Target, an Arm DNA-binding domain-containing protein from Pseudoalteromonas: MASIKVKLTESILKNIPLEITKINDTEISGFYLNVGKPNKEGKRSQVYYLYYRLGGRGSRERRLALGSSSVITVSEARQLAKQYIGDVSRGIDVFYKRKKLR

Starting binder, a nanobody (VHH): EVQLQASGGGLVQPGGSLRLSCAASGIDIIFYDMSWYRQAPGKQREVVATIRTDGSTNYQDSVEGRFTISRDMAKNTVYLQMNSLKPEDTAVYFCNAELGSDPRVQYWGQGTQVTVSS

In silico complex, binder last:
Amino acid sequence: MASIKVKLTESILKNIPLEITKINDTEISGFYLNVGKPNKEGKRSQVYYLYYRLGGRGSRERRLALGSSSVITVSEARQLAKQYIGDVSRGIDVFYKRKKLR
Amino acid sequence: EVQLQASGGGLVQPGGSLRLSCAASGIDIIFYDMSWYRQAPGKQREVVATIRTDGSTNYQDSVEGRFTISRDMAKNTVYLQMNSLKPEDTAVYFCNAELGSDPRVQYWGQGTQVTVSS
Repeated sequence: MASIKVKLTESILKNIPLEITKINDTEISGFYLNVGKPNKEGKRSQVYYLYYRLGGRGSRERRLALGSSSVITVSEARQLAKQYIGDVSRGIDVFYKRKKLR
Repeated sequence: EVQLQASGGGLVQPGGSLRLSCAASGIDIIFYDMSWYRQAPGKQREVVATIRTDGSTNYQDSVEGRFTISRDMAKNTVYLQMNSLKPEDTAVYFCNAELGSDPRVQYWGQGTQVTVSS
């Protein structure tokens, strides 16, 4: 199973090779699409994530689900990623902040 | 079926230019590292230029500054612009598509002859 680095766009979502399970965005570090294994009908889940570290060395790693490609657009997911990266740079643990908004 | 159709070769004088094209079908080149290789008679095939999925490029030392690899996503085509051609550039040129970080998934084009006559 493979990962690649390319700018995430709506057009690439339709024809992702079976061997690719992760597409890392070239514009935002840590922003990626996770692509699931095909079900019996050949459909694959596509979920946007933001990977980040909170703090310095020995920091905690987070993989924050931003939403499914069936629900939000690449543009919306990228905007969320930018917002959360801003919060992380100010020392806010976005993981806990998002739980409070439920 | 995946096909890589290379074209644009020919006979050219030293110092001349050629532009090679590699039109892909059956794959979307945005997902592949695309390379040009060449093979001179009696020599092994060697990589000349690569453009990766992120747009970064790499060149063999002997062609850097003279050759430029590029791609046009709308045409699903990779190009090799060859300037300041030398007799030692004479070879059959092949395009190659390699899927991301998995080199076991590769496709090869037929090739196009480039001849630089002295």

The site lay near the target's N-terminus, covering the strand from Ile4 to Val6, the helical Ile12 and the loop from Asn15 to Ile20. The binder met it with Ile30 and Phe31 of CDR1, Thr53 and Asp54 of CDR2, and Leu99 and Val105 of CDR3 (numbered sequentially, without an antibody scheme). All structures and outcomes here were computed, and none was checked by experiment.

The starting binder served as the current lead, and the Phe31Ile mutant was expected to bind much more weakly. The binder's Phe31 had nestled among the target's Ile4, Ile12, Asn15, Ile16, Pro17 and Ile20. The mutant could not be placed reliably, suggesting that a branched aliphatic chain stood in poorly for the broad ring.

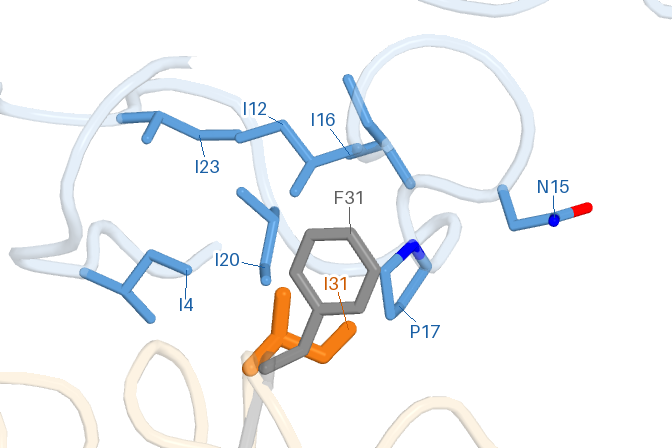
Phe31Ile laid onto the earlier pose near the target's Ile12, Ile16 and Ile20, with the old side chain gray, the new one orange and target residues blue. In every panel, a dashed line is a polar contact in that particular model; the description keeps to bonds found in a majority of the models.

By the model's reckoning, Ile30Phe was a far weaker binder than the current lead. The binder's Ile30 had rested against the target's Val6 and Ile12. Phenylalanine left the pose uncertain, perhaps because its ring, though also hydrophobic, was the wrong shape.

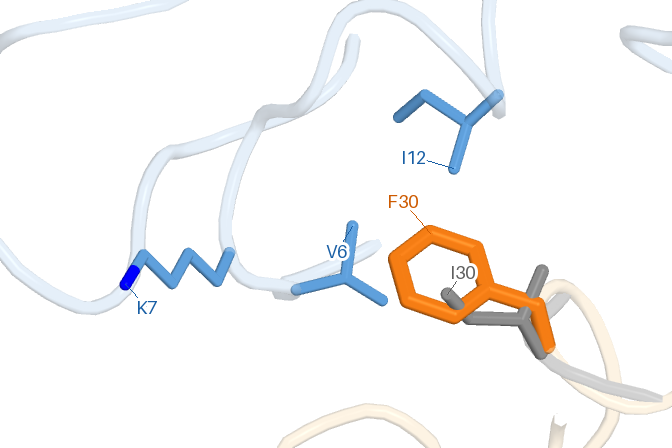
Ile30Phe with the target's Val6, Lys7 and Ile12.

There was reason to expect that Ser101Thr made binding much weaker. The binder's Ser101 had only grazed the target's Ser3, yet an added methyl group left no dependable pose. So light a contact did not explain the loss.

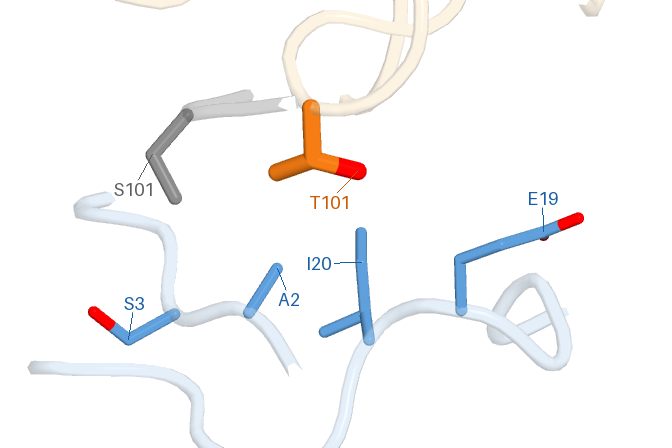
Ser101Thr with the target's Ala2, Ser3, Glu19 and Ile20.

The Tyr32Gln mutant was modelled as likely to bind far less avidly than the current lead. The binder's Tyr32 had just brushed the target's Pro17, and with glutamine the placement became doubtful. Aromatic rings pair well with proline, but this faint contact hardly accounted for the result.

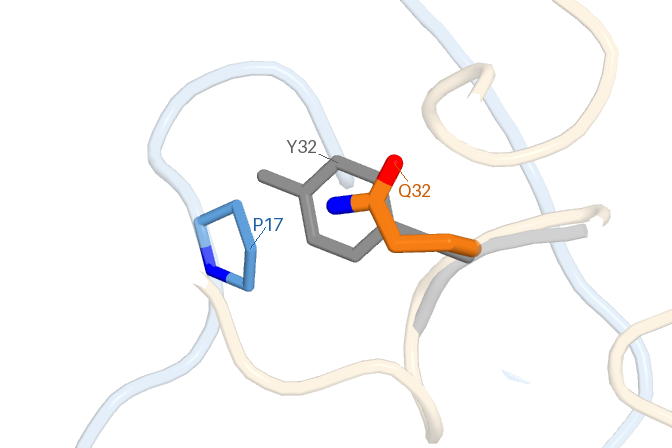
Tyr32Gln with the target's Pro17.

Gly100Leu was predicted to bind much less tightly than the current lead. The binder's Gly100 had made glancing contact with the target's Ser3 and Ile4. The mutant had no trustworthy pose, and the contacts left the cause open.

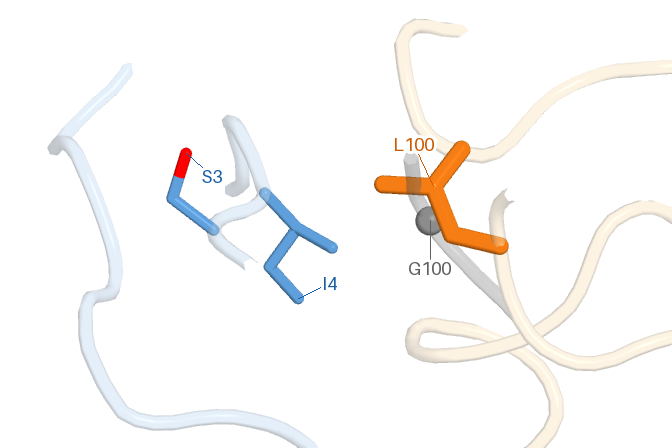
Gly100Leu with the target's Ser3 and Ile4.

One would have expected Thr53Pro to bind more weakly than the current lead. The binder's Thr53 had hydrogen-bonded to the backbone of the target's Lys5, whereas proline leaned on the target's Val6. Proline cannot donate a hydrogen bond, and the new nonpolar contact apparently failed to compensate.

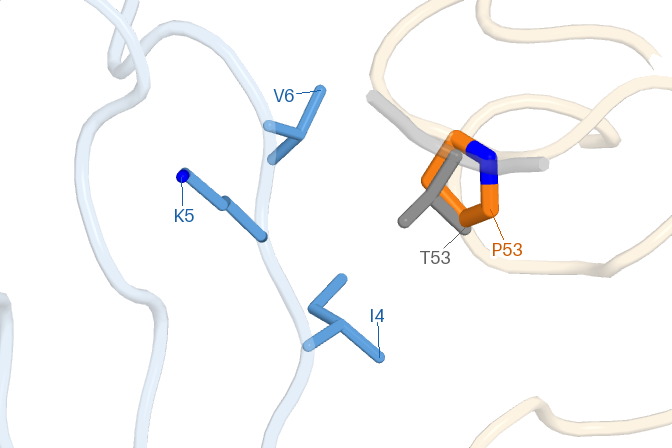
Thr53Pro with the target's Ile4, Lys5 and Val6.

The model rated Phe31Gly a far weaker binder than the current lead. The replacement removed the side chain that had spanned the target's Ile4, Ile12 and the loop around Pro17. No convincing pose remained, probably because that largely hydrophobic patch was left uncovered.

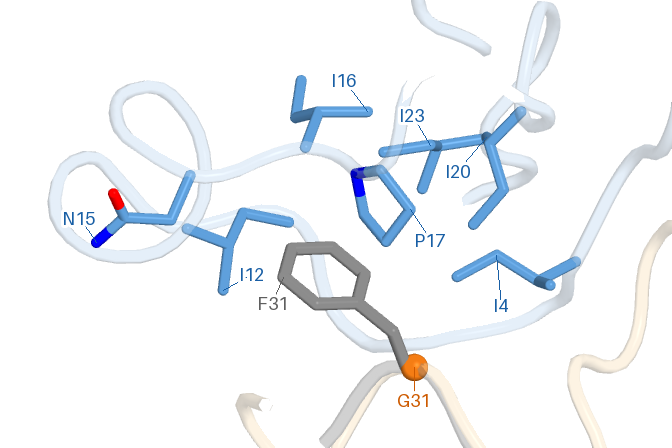
Phe31Gly laid onto the earlier pose near the target's Ile4, Ile12, Pro17 and Ile20.

There were grounds to expect that Gly100Pro greatly weakened binding. Glycine's slight contact with the target's Ser3 and Ile4 gave way to an unresolved placement. Proline restricts the backbone and may have distorted CDR3, though the contacts could not show this.

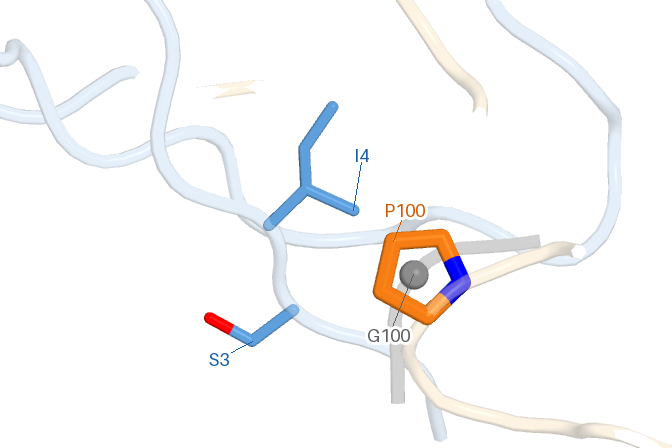
Gly100Pro with the target's Ser3 and Ile4.

Leu99Glu was predicted to bind far less avidly than the current lead. The binder's Leu99 had lain against the target's Pro17, Glu19 and Ile20, and the mutant found no reliable pose. A negative charge presumably suited neither the nonpolar residues nor the like-charged Glu19.

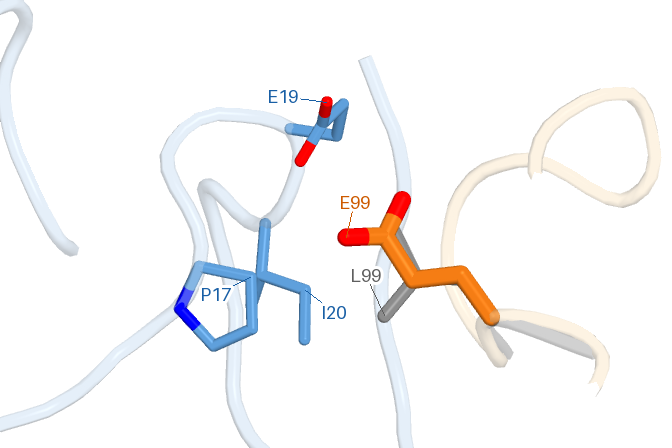
Leu99Glu laid onto the earlier pose near the target's Pro17, Glu19 and Ile20.

In the prediction, Phe31Leu bound much less tightly than the current lead. Leucine kept the position hydrophobic, but the pose that phenylalanine had held against the target's Ile12, Ile16 and their neighbors became uncertain. As with isoleucine, hydrophobicity without a ring seemed insufficient.

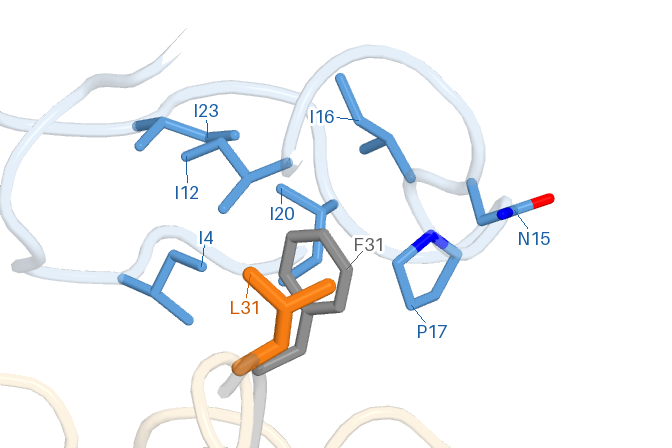
Phe31Leu with the target's Ile4, Ile12, Ile16, Pro17 and Ile20.

Leu99Ile was expected to bind more tightly than the current lead. Isoleucine kept leucine's contacts with the target's Pro17 and Ile20 but no longer pressed on Glu19. Branching nearer the backbone may have fitted it better to the nonpolar part of the loop. This mutant became the current lead.

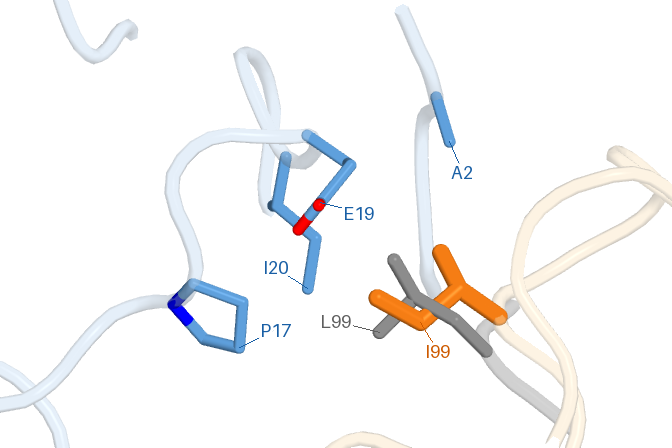
Leu99Ile with the target's Ala2, Pro17, Glu19 and Ile20.

By the model's estimate, Thr53Tyr was a far weaker binder than the current lead. Threonine had touched the target's Ile4 and hydrogen-bonded to the Lys5 backbone, while tyrosine lay along Ile4, Lys5 and Val6 without that bond. The binder's Asp54 also lost its backbone-to-backbone hydrogen bond and its packing with Lys5, suggesting that the ring pushed CDR2 off the strand.

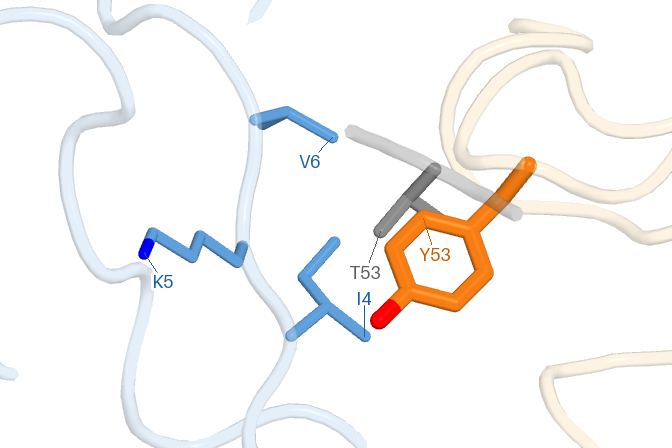
Thr53Tyr with the target's Ile4, Lys5 and Val6.

There was reason to expect that Thr53Trp made binding much weaker. Threonine's hold on the target's Ile4 and Lys5 was exchanged for a pose too uncertain to interpret. The still larger ring system probably could not fit beside the strand.

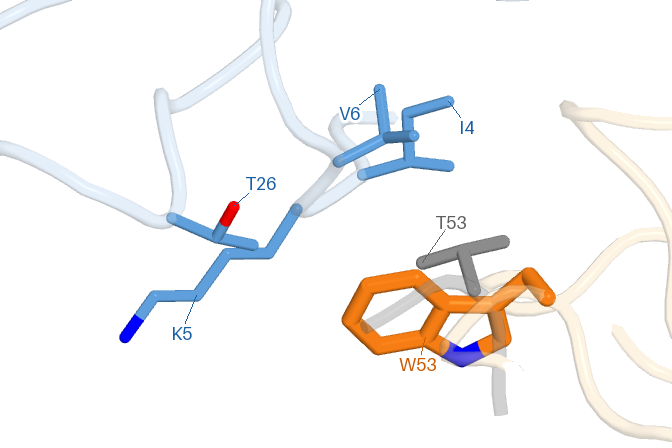
Thr53Trp with the target's Ile4, Lys5, Val6 and Thr26.

Gly100Arg was predicted to bind more avidly than the current lead. Glycine had skimmed the target's Ser3 and arginine only skimmed Ala2, but the binder's Ser101 now settled against the target's Glu19. The benefit may have come from a shift in CDR3 or a general attraction to that acidic residue, although no salt bridge appeared. This mutant, which retained Ile99, became the current lead.

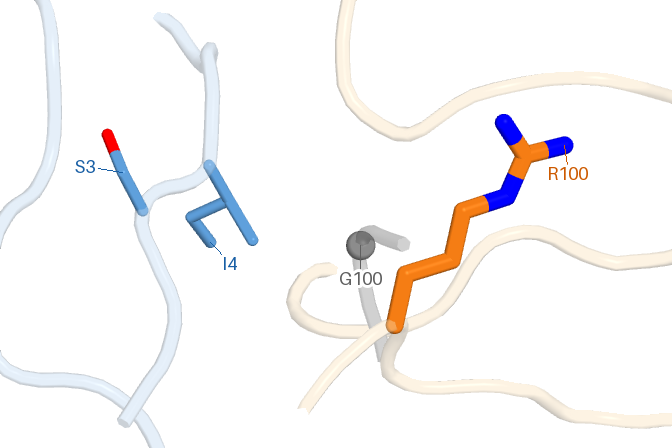
Gly100Arg with the target's Ser3 and Ile4.

Ser101Asn was computed to bind far less tightly than the current lead. Serine had sat against the target's Glu19, whereas asparagine made no lasting contact with the target. Together with the threonine result, this hinted that the position tolerated little beyond serine's size.

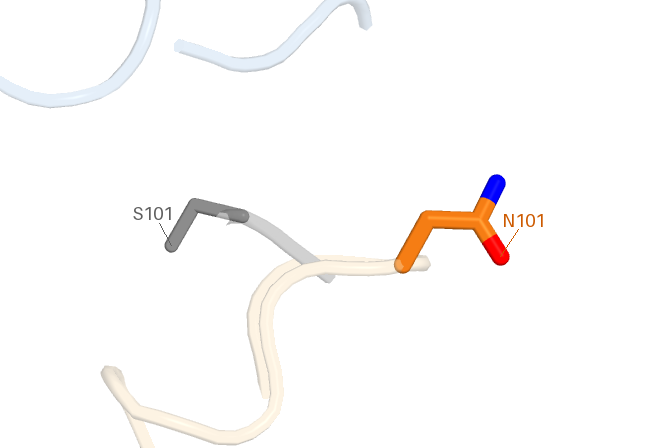
Ser101Asn, with the old binder laid onto the new pose and no target residue close enough to draw.

One would have expected Thr53Ser to bind more weakly than the current lead. Serine kept a hydroxyl but lost the hydrogen bond to the target's Lys5, and only brushed Ile4, Lys5 and Val6. The binder's Phe31 gained contact with the target's Ile4, while its Ile30 lost contact with Ile12. Threonine's methyl group may have held the hydroxyl in position.

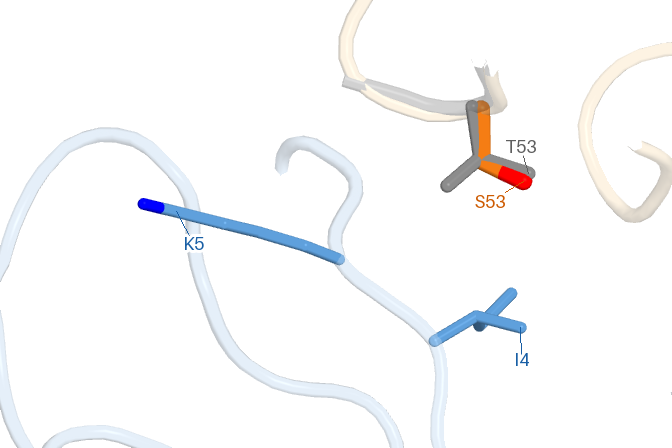
Thr53Ser with the target's Ile4 and Lys5.

By the model's reckoning, Phe31Tyr was a weaker binder than the current lead. Tyrosine kept phenylalanine's contacts with the target's Ile12, Ile16, Pro17 and Ile20, added Ile4 and Asn15, and hydrogen-bonded to the Ile12 backbone. These gains did not explain the decline, though burying a hydroxyl may have cost more than its bond returned.

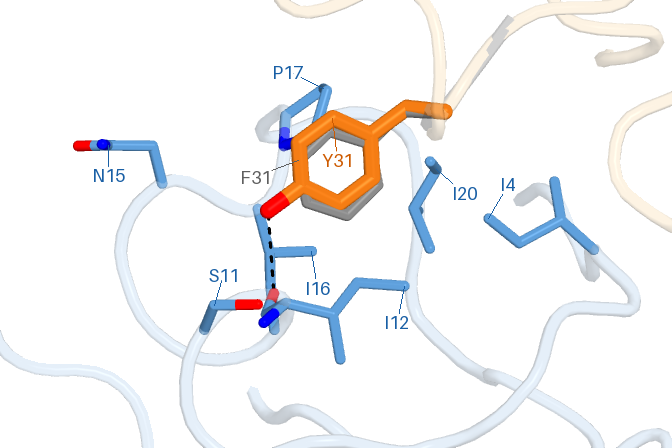
Phe31Tyr with the target's Ile4, Ile12, Asn15, Ile16, Pro17 and Ile20.

The best design overall was Leu99Ile+Gly100Arg, with a confidently modelled interface and much stronger predicted binding than the starting binder.

Final sequence: EVQLQASGGGLVQPGGSLRLSCAASGIDIIFYDMSWYRQAPGKQREVVATIRTDGSTNYQDSVEGRFTISRDMAKNTVYLQMNSLKPEDTAVYFCNAEIRSDPRVQYWGQGTQVTVSS

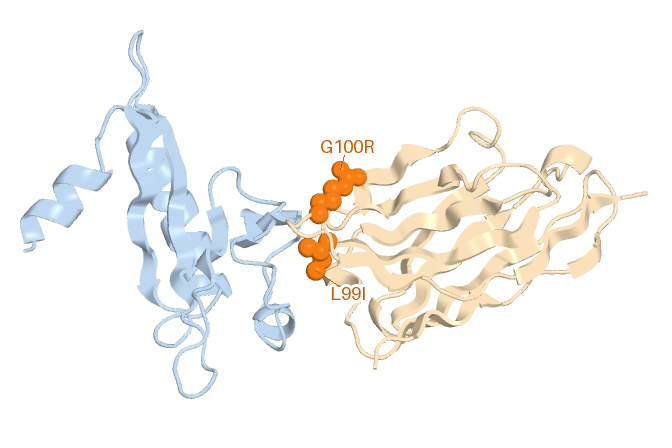
The final complex, with the target pale blue, the binder pale orange and the Leu99Ile+Gly100Arg side chains as orange spheres.

The predictions favored a binder that covered the target's hydrophobic patch and hydrogen-bonded to the backbone of its strand. In CDR1, this meant Phe31 against the target's Ile12, Ile16, Pro17 and Ile20, flanked by Ile30 against Val6 and Ile12 and by Tyr32 against Pro17. In CDR2, it meant a small, branched, hydroxyl-bearing Thr53, which joined Asp54 in bonding to the target's Lys5 backbone. In CDR3, it meant a nonpolar Ile99 against the target's Pro17 and Ile20, arginine at 100 despite its scant direct contact, and a small Ser101 alongside Val105 at the target's Glu19.

They most strongly disfavored losing the ring at binder positions 31 or 32, adding one at 30 or 53, placing a negative charge at 99, enlarging 101, or putting leucine or proline at 100 (both tried only with Leu99). Proline or serine at 53 and tyrosine at 31 carried smaller but clear predicted penalties, so neither a similar side chain nor extra contacts guaranteed a better design.